Engineer: What surface of the target does this binder cover?

Analyst: A largely helical patch on a peptidase C39 domain-containing protein from the Rhizobium/Agrobacterium group, where acidic side chains lie beside hydrophobic ones.

Engineer: Here is the target: MNQSHRFLFHTQRPRDDGCGVLVLQMLTGMSYDEVAAMIDWGDKSAHYTTWNDLCGVLAEIGVPIEAPIKTSRWSDIQGVAIVHVQRDHFMLYDAENGLFYDPAEMEGPGVASDRIPTSYLTVDPSALTTAKIG

And the starting nanobody: EVQLVESGGGVVQPGGSLRLSCAASGFTISTTRLYWYRQAAGIERELIASINSSGKTNYVDSVKGRFTISRDNSENTMYLQMNSLRAEDTGLYYCAALVKGFVPVDGNFAYWGQGTLVTVSS

Here is the predicted structure of the unmutated complex.
Amino acid sequence: MNQSHRFLFHTQRPRDDGCGVLVLQMLTGMSYDEVAAMIDWGDKSAHYTTWNDLCGVLAEIGVPIEAPIKTSRWSDIQGVAIVHVQRDHFMLYDAENGLFYDPAEMEGPGVASDRIPTSYLTVDPSALTTAKIG
Amino acid sequence: EVQLVESGGGVVQPGGSLRLSCAASGFTISTTRLYWYRQAAGIERELIASINSSGKTNYVDSVKGRFTISRDNSENTMYLQMNSLRAEDTGLYYCAALVKGFVPVDGNFAYWGQGTLVTVSS
């Protein structure tokens, strides 16, 4: 594994849904099913997520959250961020290493993205912790 | 000391029922997301159900309609009602509780019980 790859990449393919779940999976190290179980799918027919869904998971695991910030440029984003992009898609961006974790790709992370951001939420991945139950 | 202790496992015929319990000590479950996992021999542990602090539940497809997770905050205990049991439900059943806060540990996000064995066989 490349030492600059902060997160283990996970693809949503071949599915057309689940991008927000995979972003949280990459950020937290939880399994897809563990993340999905924290979201209220209601009567949704697929795993499409909103900012409210993602922020709800982050709050429940104890990550401080703020409102997402609107932007149209990757250069506005610093640190590690969850990014909403045009055509209603979520991806993870590590601005510190210049790496784009787009779950719609078969492989990643990439060094560039043709996506256009619409909003983002910065997350400090060092604030995530786990405990072993003995 | 935080402990989760499962009970209620046993041997049952296909189509039968069991009720598992998970008693918590050292913390209150009232504000905590709780999970049931199972592990069959030679297979990775899998999440099967969860329940959040407000009582909202989630299930994997393989147990939907057959298993029911519930919590009793006054008894500090979670339950798993398992109905219409099948041979493939055989395994070691674990409860787990979501860890909140920032504690450096072995990469686990949950406190875990030691497990209770469920065997479905004729």

Analyst: Numbering runs sequentially along each chain, without an antibody scheme. All structures and binding effects here are computed, not measured, and may be mistaken.

Engineer: How would you categorise the swap G101Y: affinity-enhancing, reducing or neutral?

Analyst: Strongly affinity-reducing, in the prediction. Gly101 in the binder's CDR3 grazes target Ile61, and with tyrosine no reliable pose emerges. The loop may need glycine's small size or flexibility.

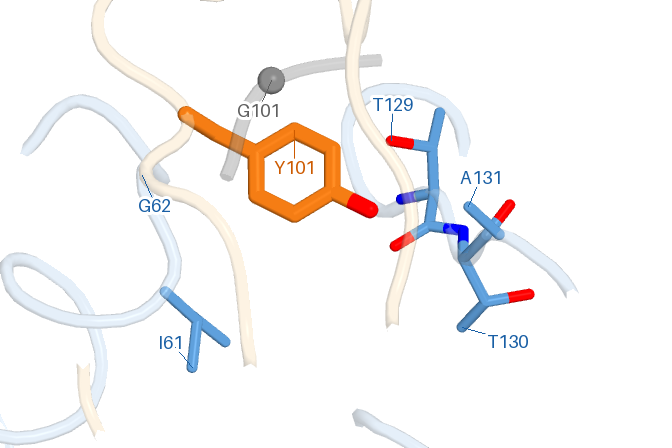
G101Y laid onto the earlier pose near target Ile61, Gly62 and Thr129, with the old residue gray, the new orange and the target's blue. Only one of the repeated predictions is pictured each time, with dashes for its possible hydrogen bonds; the description keeps to bonds found in a majority of the models.

Engineer: Does G107H enhance binding?

Analyst: No, predicted binding is essentially unaltered. This CDR3 glycine has no stable contact, while histidine hydrogen-bonds to target Glu34. The new bond may only repay the cost of displacing water. The starting design remains the current lead.

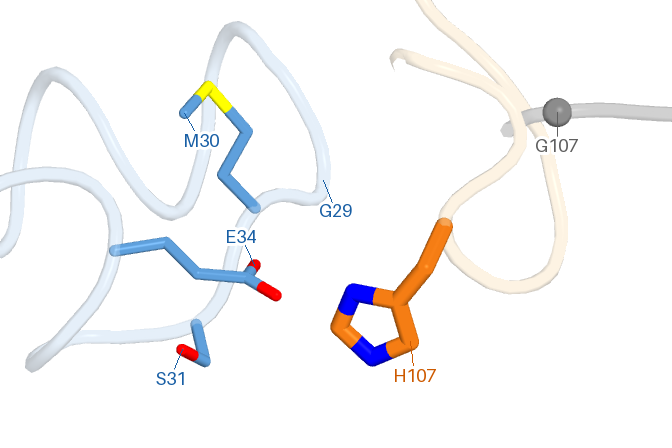
G107H near target Met30, Ser31 and Glu34, with the old binder laid onto the new pose.

Engineer: Does L98V reduce affinity?

Analyst: Yes, modelled affinity drops sharply. CDR3's Leu98 rests against target Glu60 and Ile61, whereas the valine variant finds no convincing placement. The shorter side chain probably cannot reach them.

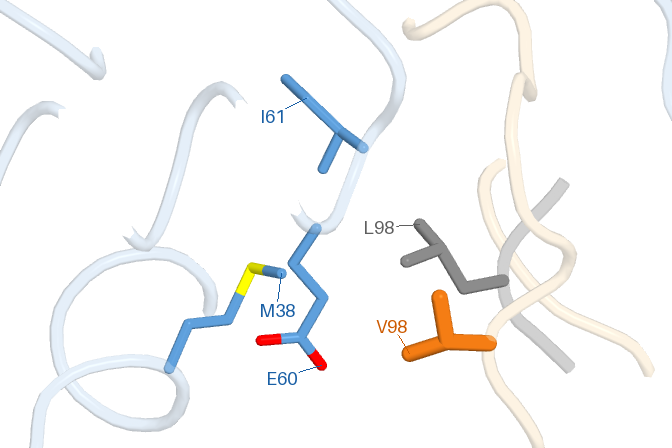
L98V beside target Met38, Glu60 and Ile61.

Engineer: Does L98F give better affinity than the current lead has?

Analyst: No, much poorer predicted affinity. Leucine's fit against target Glu60 and Ile61 again gives way to an uncertain pose. Since both smaller and larger hydrophobic residues lose, shape seems to matter here.

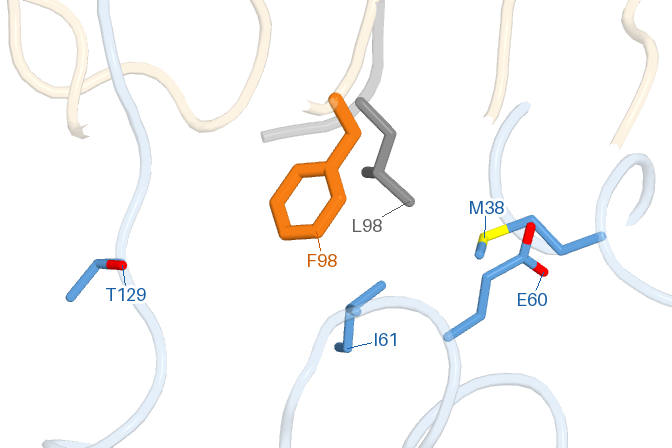
L98F laid onto the earlier pose near target Met38, Glu60 and Ile61.

Engineer: Suppose G101W is present. Does this become a poorer binder?

Analyst: Yes, a far poorer one is expected. Glycine lightly meets target Ile61, but tryptophan leaves no dependable pose. As with tyrosine, the ring may crowd the loop.

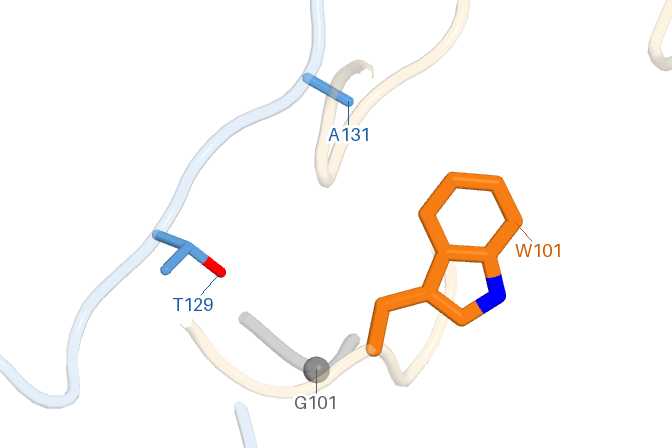
G101W laid onto the earlier pose near target Thr129 and Ala131.

Engineer: Would a trial pairing P104I with V105R give weaker binding, or stronger?

Analyst: Stronger, the prediction suggests. In CDR3, Pro104 has no lasting contact and Val105 only brushes target Lys132. Now the pose shifts: Ile104 lies against target Thr28, while Arg105 hydrogen-bonds to the backbone of target Arg6 and leans on target Phe7. Longer reach may help, though neither swap can be credited alone. Both enter the current lead.

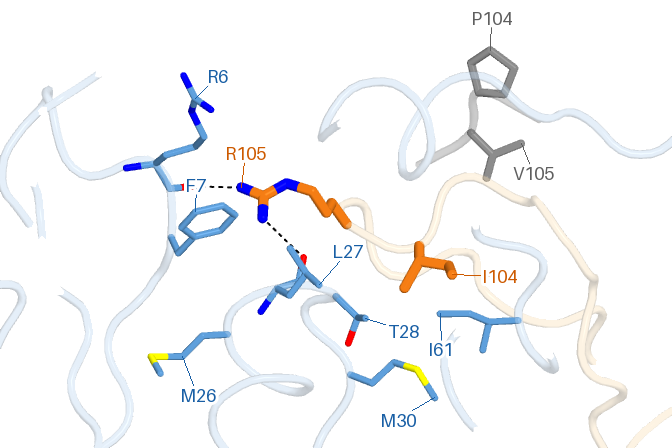
P104I and V105R near target Arg6, Phe7 and Thr28, with the old binder laid onto the new pose.

Engineer: Which category fits Y111L: enhancing, reducing or neutral?

Analyst: Affinity-reducing, by a wide computed margin. CDR3's Tyr111 has no consistent target contact, yet leucine leaves the pose unresolved. The contacts don't explain this; perhaps tyrosine supports the loop's shape.

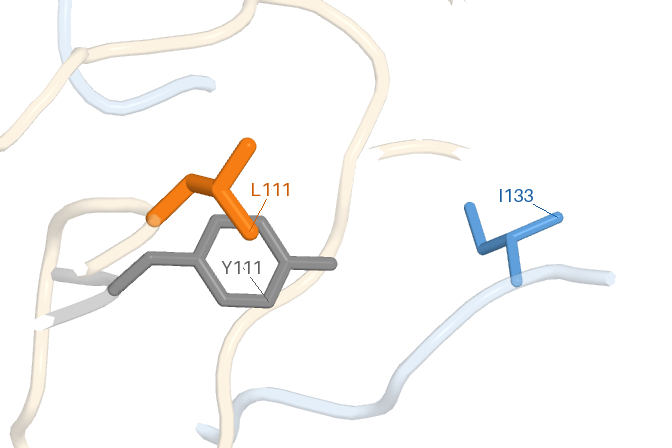
Y111L with target Ile133.

Engineer: Does the R33N variant enhance binding?

Analyst: No, it greatly reduces predicted binding. Arg33 in CDR1 hydrogen-bonds to the backbone of target Ala37, lies against target Met38 and forms a salt bridge with target Glu60. Asparagine yields no trustworthy pose, plausibly because it lacks both the length and the charge.

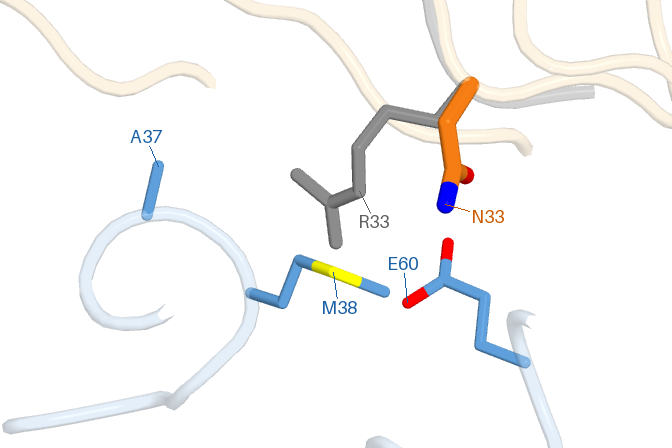
R33N laid onto the earlier pose near target Ala37, Met38 and Glu60.

Engineer: Does K56R lower affinity?

Analyst: No, computed affinity rises. At this CDR2 position, lysine and arginine both sit against target Asp40 and form a salt bridge with it, so the contacts alone don't explain the gain. Arginine's broad, flat charged group may meet the carboxylate more favorably. The current lead takes on K56R.

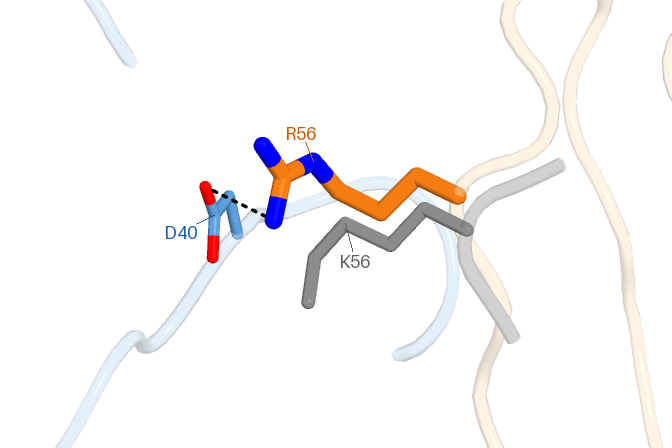
K56R beside target Asp40.

Engineer: On this background, does L98F give better affinity than the current lead has?

Analyst: No, far poorer affinity is predicted again. Binder Leu98 still nestles against target Glu60 and Ile61, and phenylalanine still gives no credible pose. The swaps elsewhere apparently make no room for a ring.

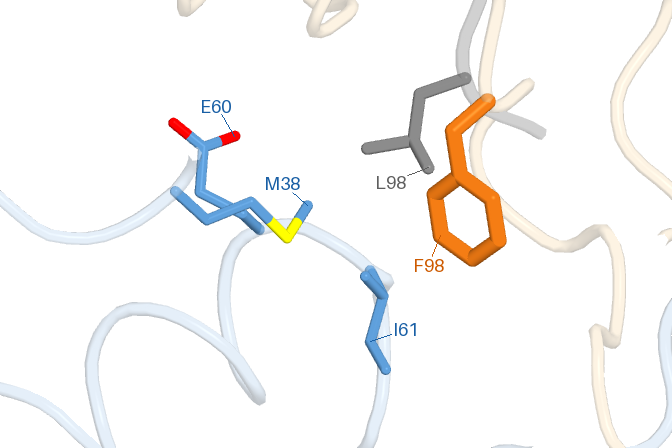
L98F beside target Met38, Glu60 and Ile61.

Engineer: Suppose I104P restores the proline. Is the binder poorer?

Analyst: No, it is modelled as about equally good. Binder Ile104 by now only skims target Thr28, Leu128 and Thr130, and proline settles against the first two. Elsewhere, binder Phe102 gains contact with target Ile61, and binder Arg56 trades its salt bridge for a hydrogen bond to the backbone of target Ile39. These changes may balance out. Isoleucine looks dispensable, but stays in the current lead.

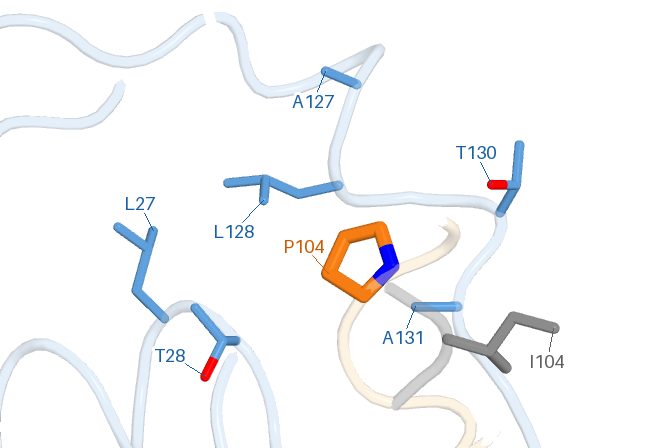
I104P near target Thr28, Leu128 and Thr130.

Engineer: Would R56Q bind more weakly than the current lead, or more strongly?

Analyst: More weakly, going by the prediction. Glutamine still lies against target Asp40, but arginine's salt bridge is gone and the pose moves. That suggests a positive charge suits this acidic spot.

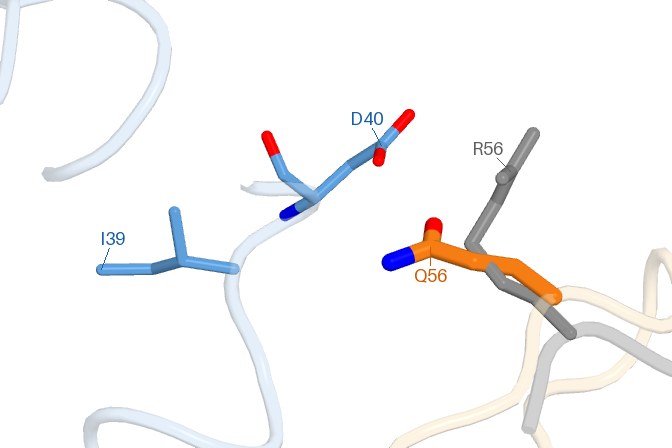
R56Q beside target Ile39 and Asp40.

Engineer: How does N58F classify: enhancing, reducing or neutral?

Analyst: Affinity-enhancing, as modelled. CDR2's Asn58 rests on target Ala37; phenylalanine, in a shifted pose, spreads across target Asp33, Ala36 and Ala37. The small alanines probably leave a flat, nonpolar stretch of helix that a ring can cover. N58F joins the current lead.

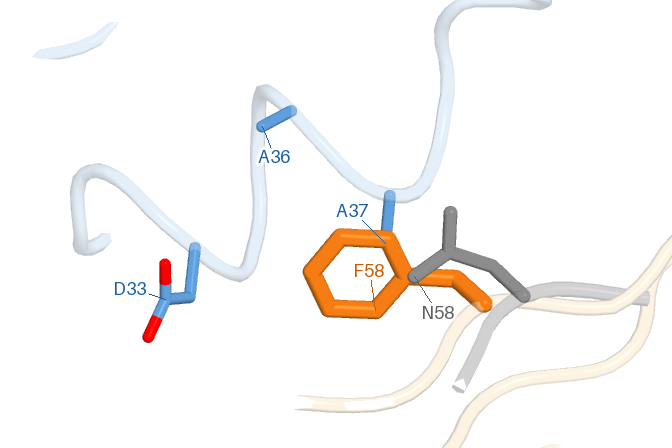
N58F beside target Asp33, Ala36 and Ala37.

Engineer: Do Y35F and R105L together enhance binding?

Analyst: No, expected binding is about unchanged. CDR1's Tyr35 just brushes target Met38, and CDR3's Arg105 now only grazes target Thr129. Neither replacement holds a contact, but there seems little to lose. Neither swap is carried forward.

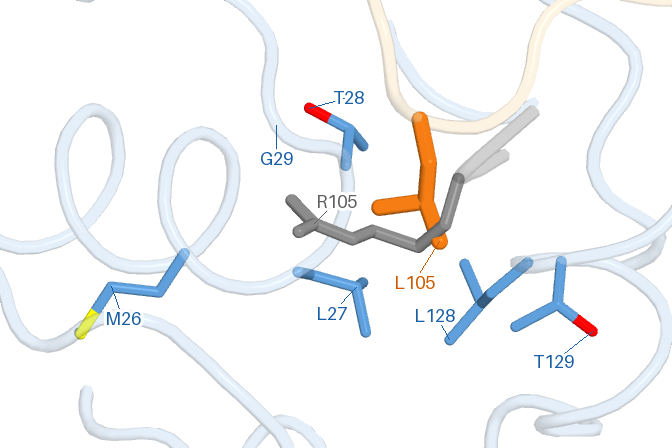
R105L near target Thr28, Leu128 and Thr129.

Engineer: Does G101F reduce affinity?

Analyst: Yes, predicted affinity decreases. Binder Gly101 lightly meets target Ile61, Gly62 and Val63, while phenylalanine keeps only a faint touch on Ile61. The loss is milder than with tyrosine or tryptophan on the starting design, but again suggests that a ring suits this position poorly.

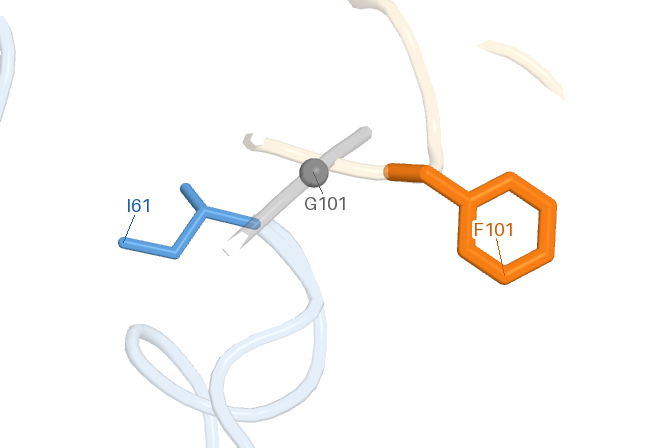
G101F beside target Ile61.

Engineer: Which design comes out best overall?

Analyst: The one carrying K56R, N58F, P104I and V105R. It is predicted to bind far better than the start, with moderate confidence in its interface. Its sequence is: EVQLVESGGGVVQPGGSLRLSCAASGFTISTTRLYWYRQAAGIERELIASINSSGRTFYVDSVKGRFTISRDNSENTMYLQMNSLRAEDTGLYYCAALVKGFVIRDGNFAYWGQGTLVTVSS

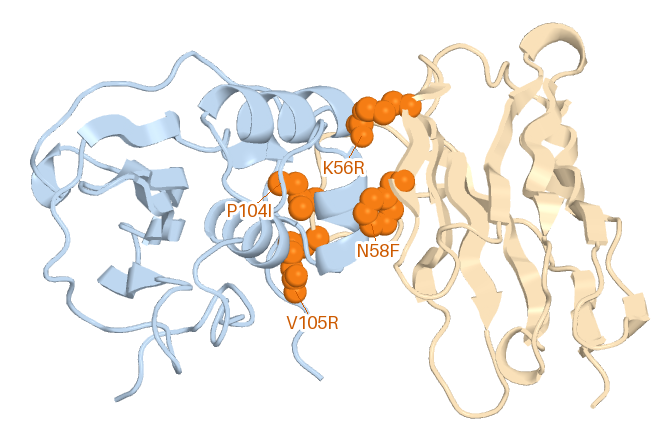
The whole final complex, with the target pale blue, the binder pale orange and side chains that differ from the start as orange spheres.

Engineer: So what does this target want from a binder?

Analyst: The predictions favor long, positive side chains near its acidic residues. Binder Arg33 pairs with target Glu60 while also engaging target Ala37 and Met38. At binder position 56, arginine outranks lysine and glutamine. In the final design it rests on target Asp40 and bonds to the backbone of target Ile39, so a fixed salt bridge seems unnecessary.

They also favor well-fitted hydrophobic groups: leucine at binder position 98 against target Glu60, and phenylalanine at 58 over target Asp33, Ala36 and Ala37. Binder Tyr37, Leu47 and Phe109 surround target Glu34, though no trial tests them. The swaps at binder positions 104 and 105 help as a pair, yet each residue can later be replaced with little predicted effect.

On the binder, the predictions argue against aromatic rings in place of Gly101, valine or phenylalanine at 98, shorter neutral amides at 33 or 56, and leucine in place of Tyr111, which appears to matter even without a firm hold on the target.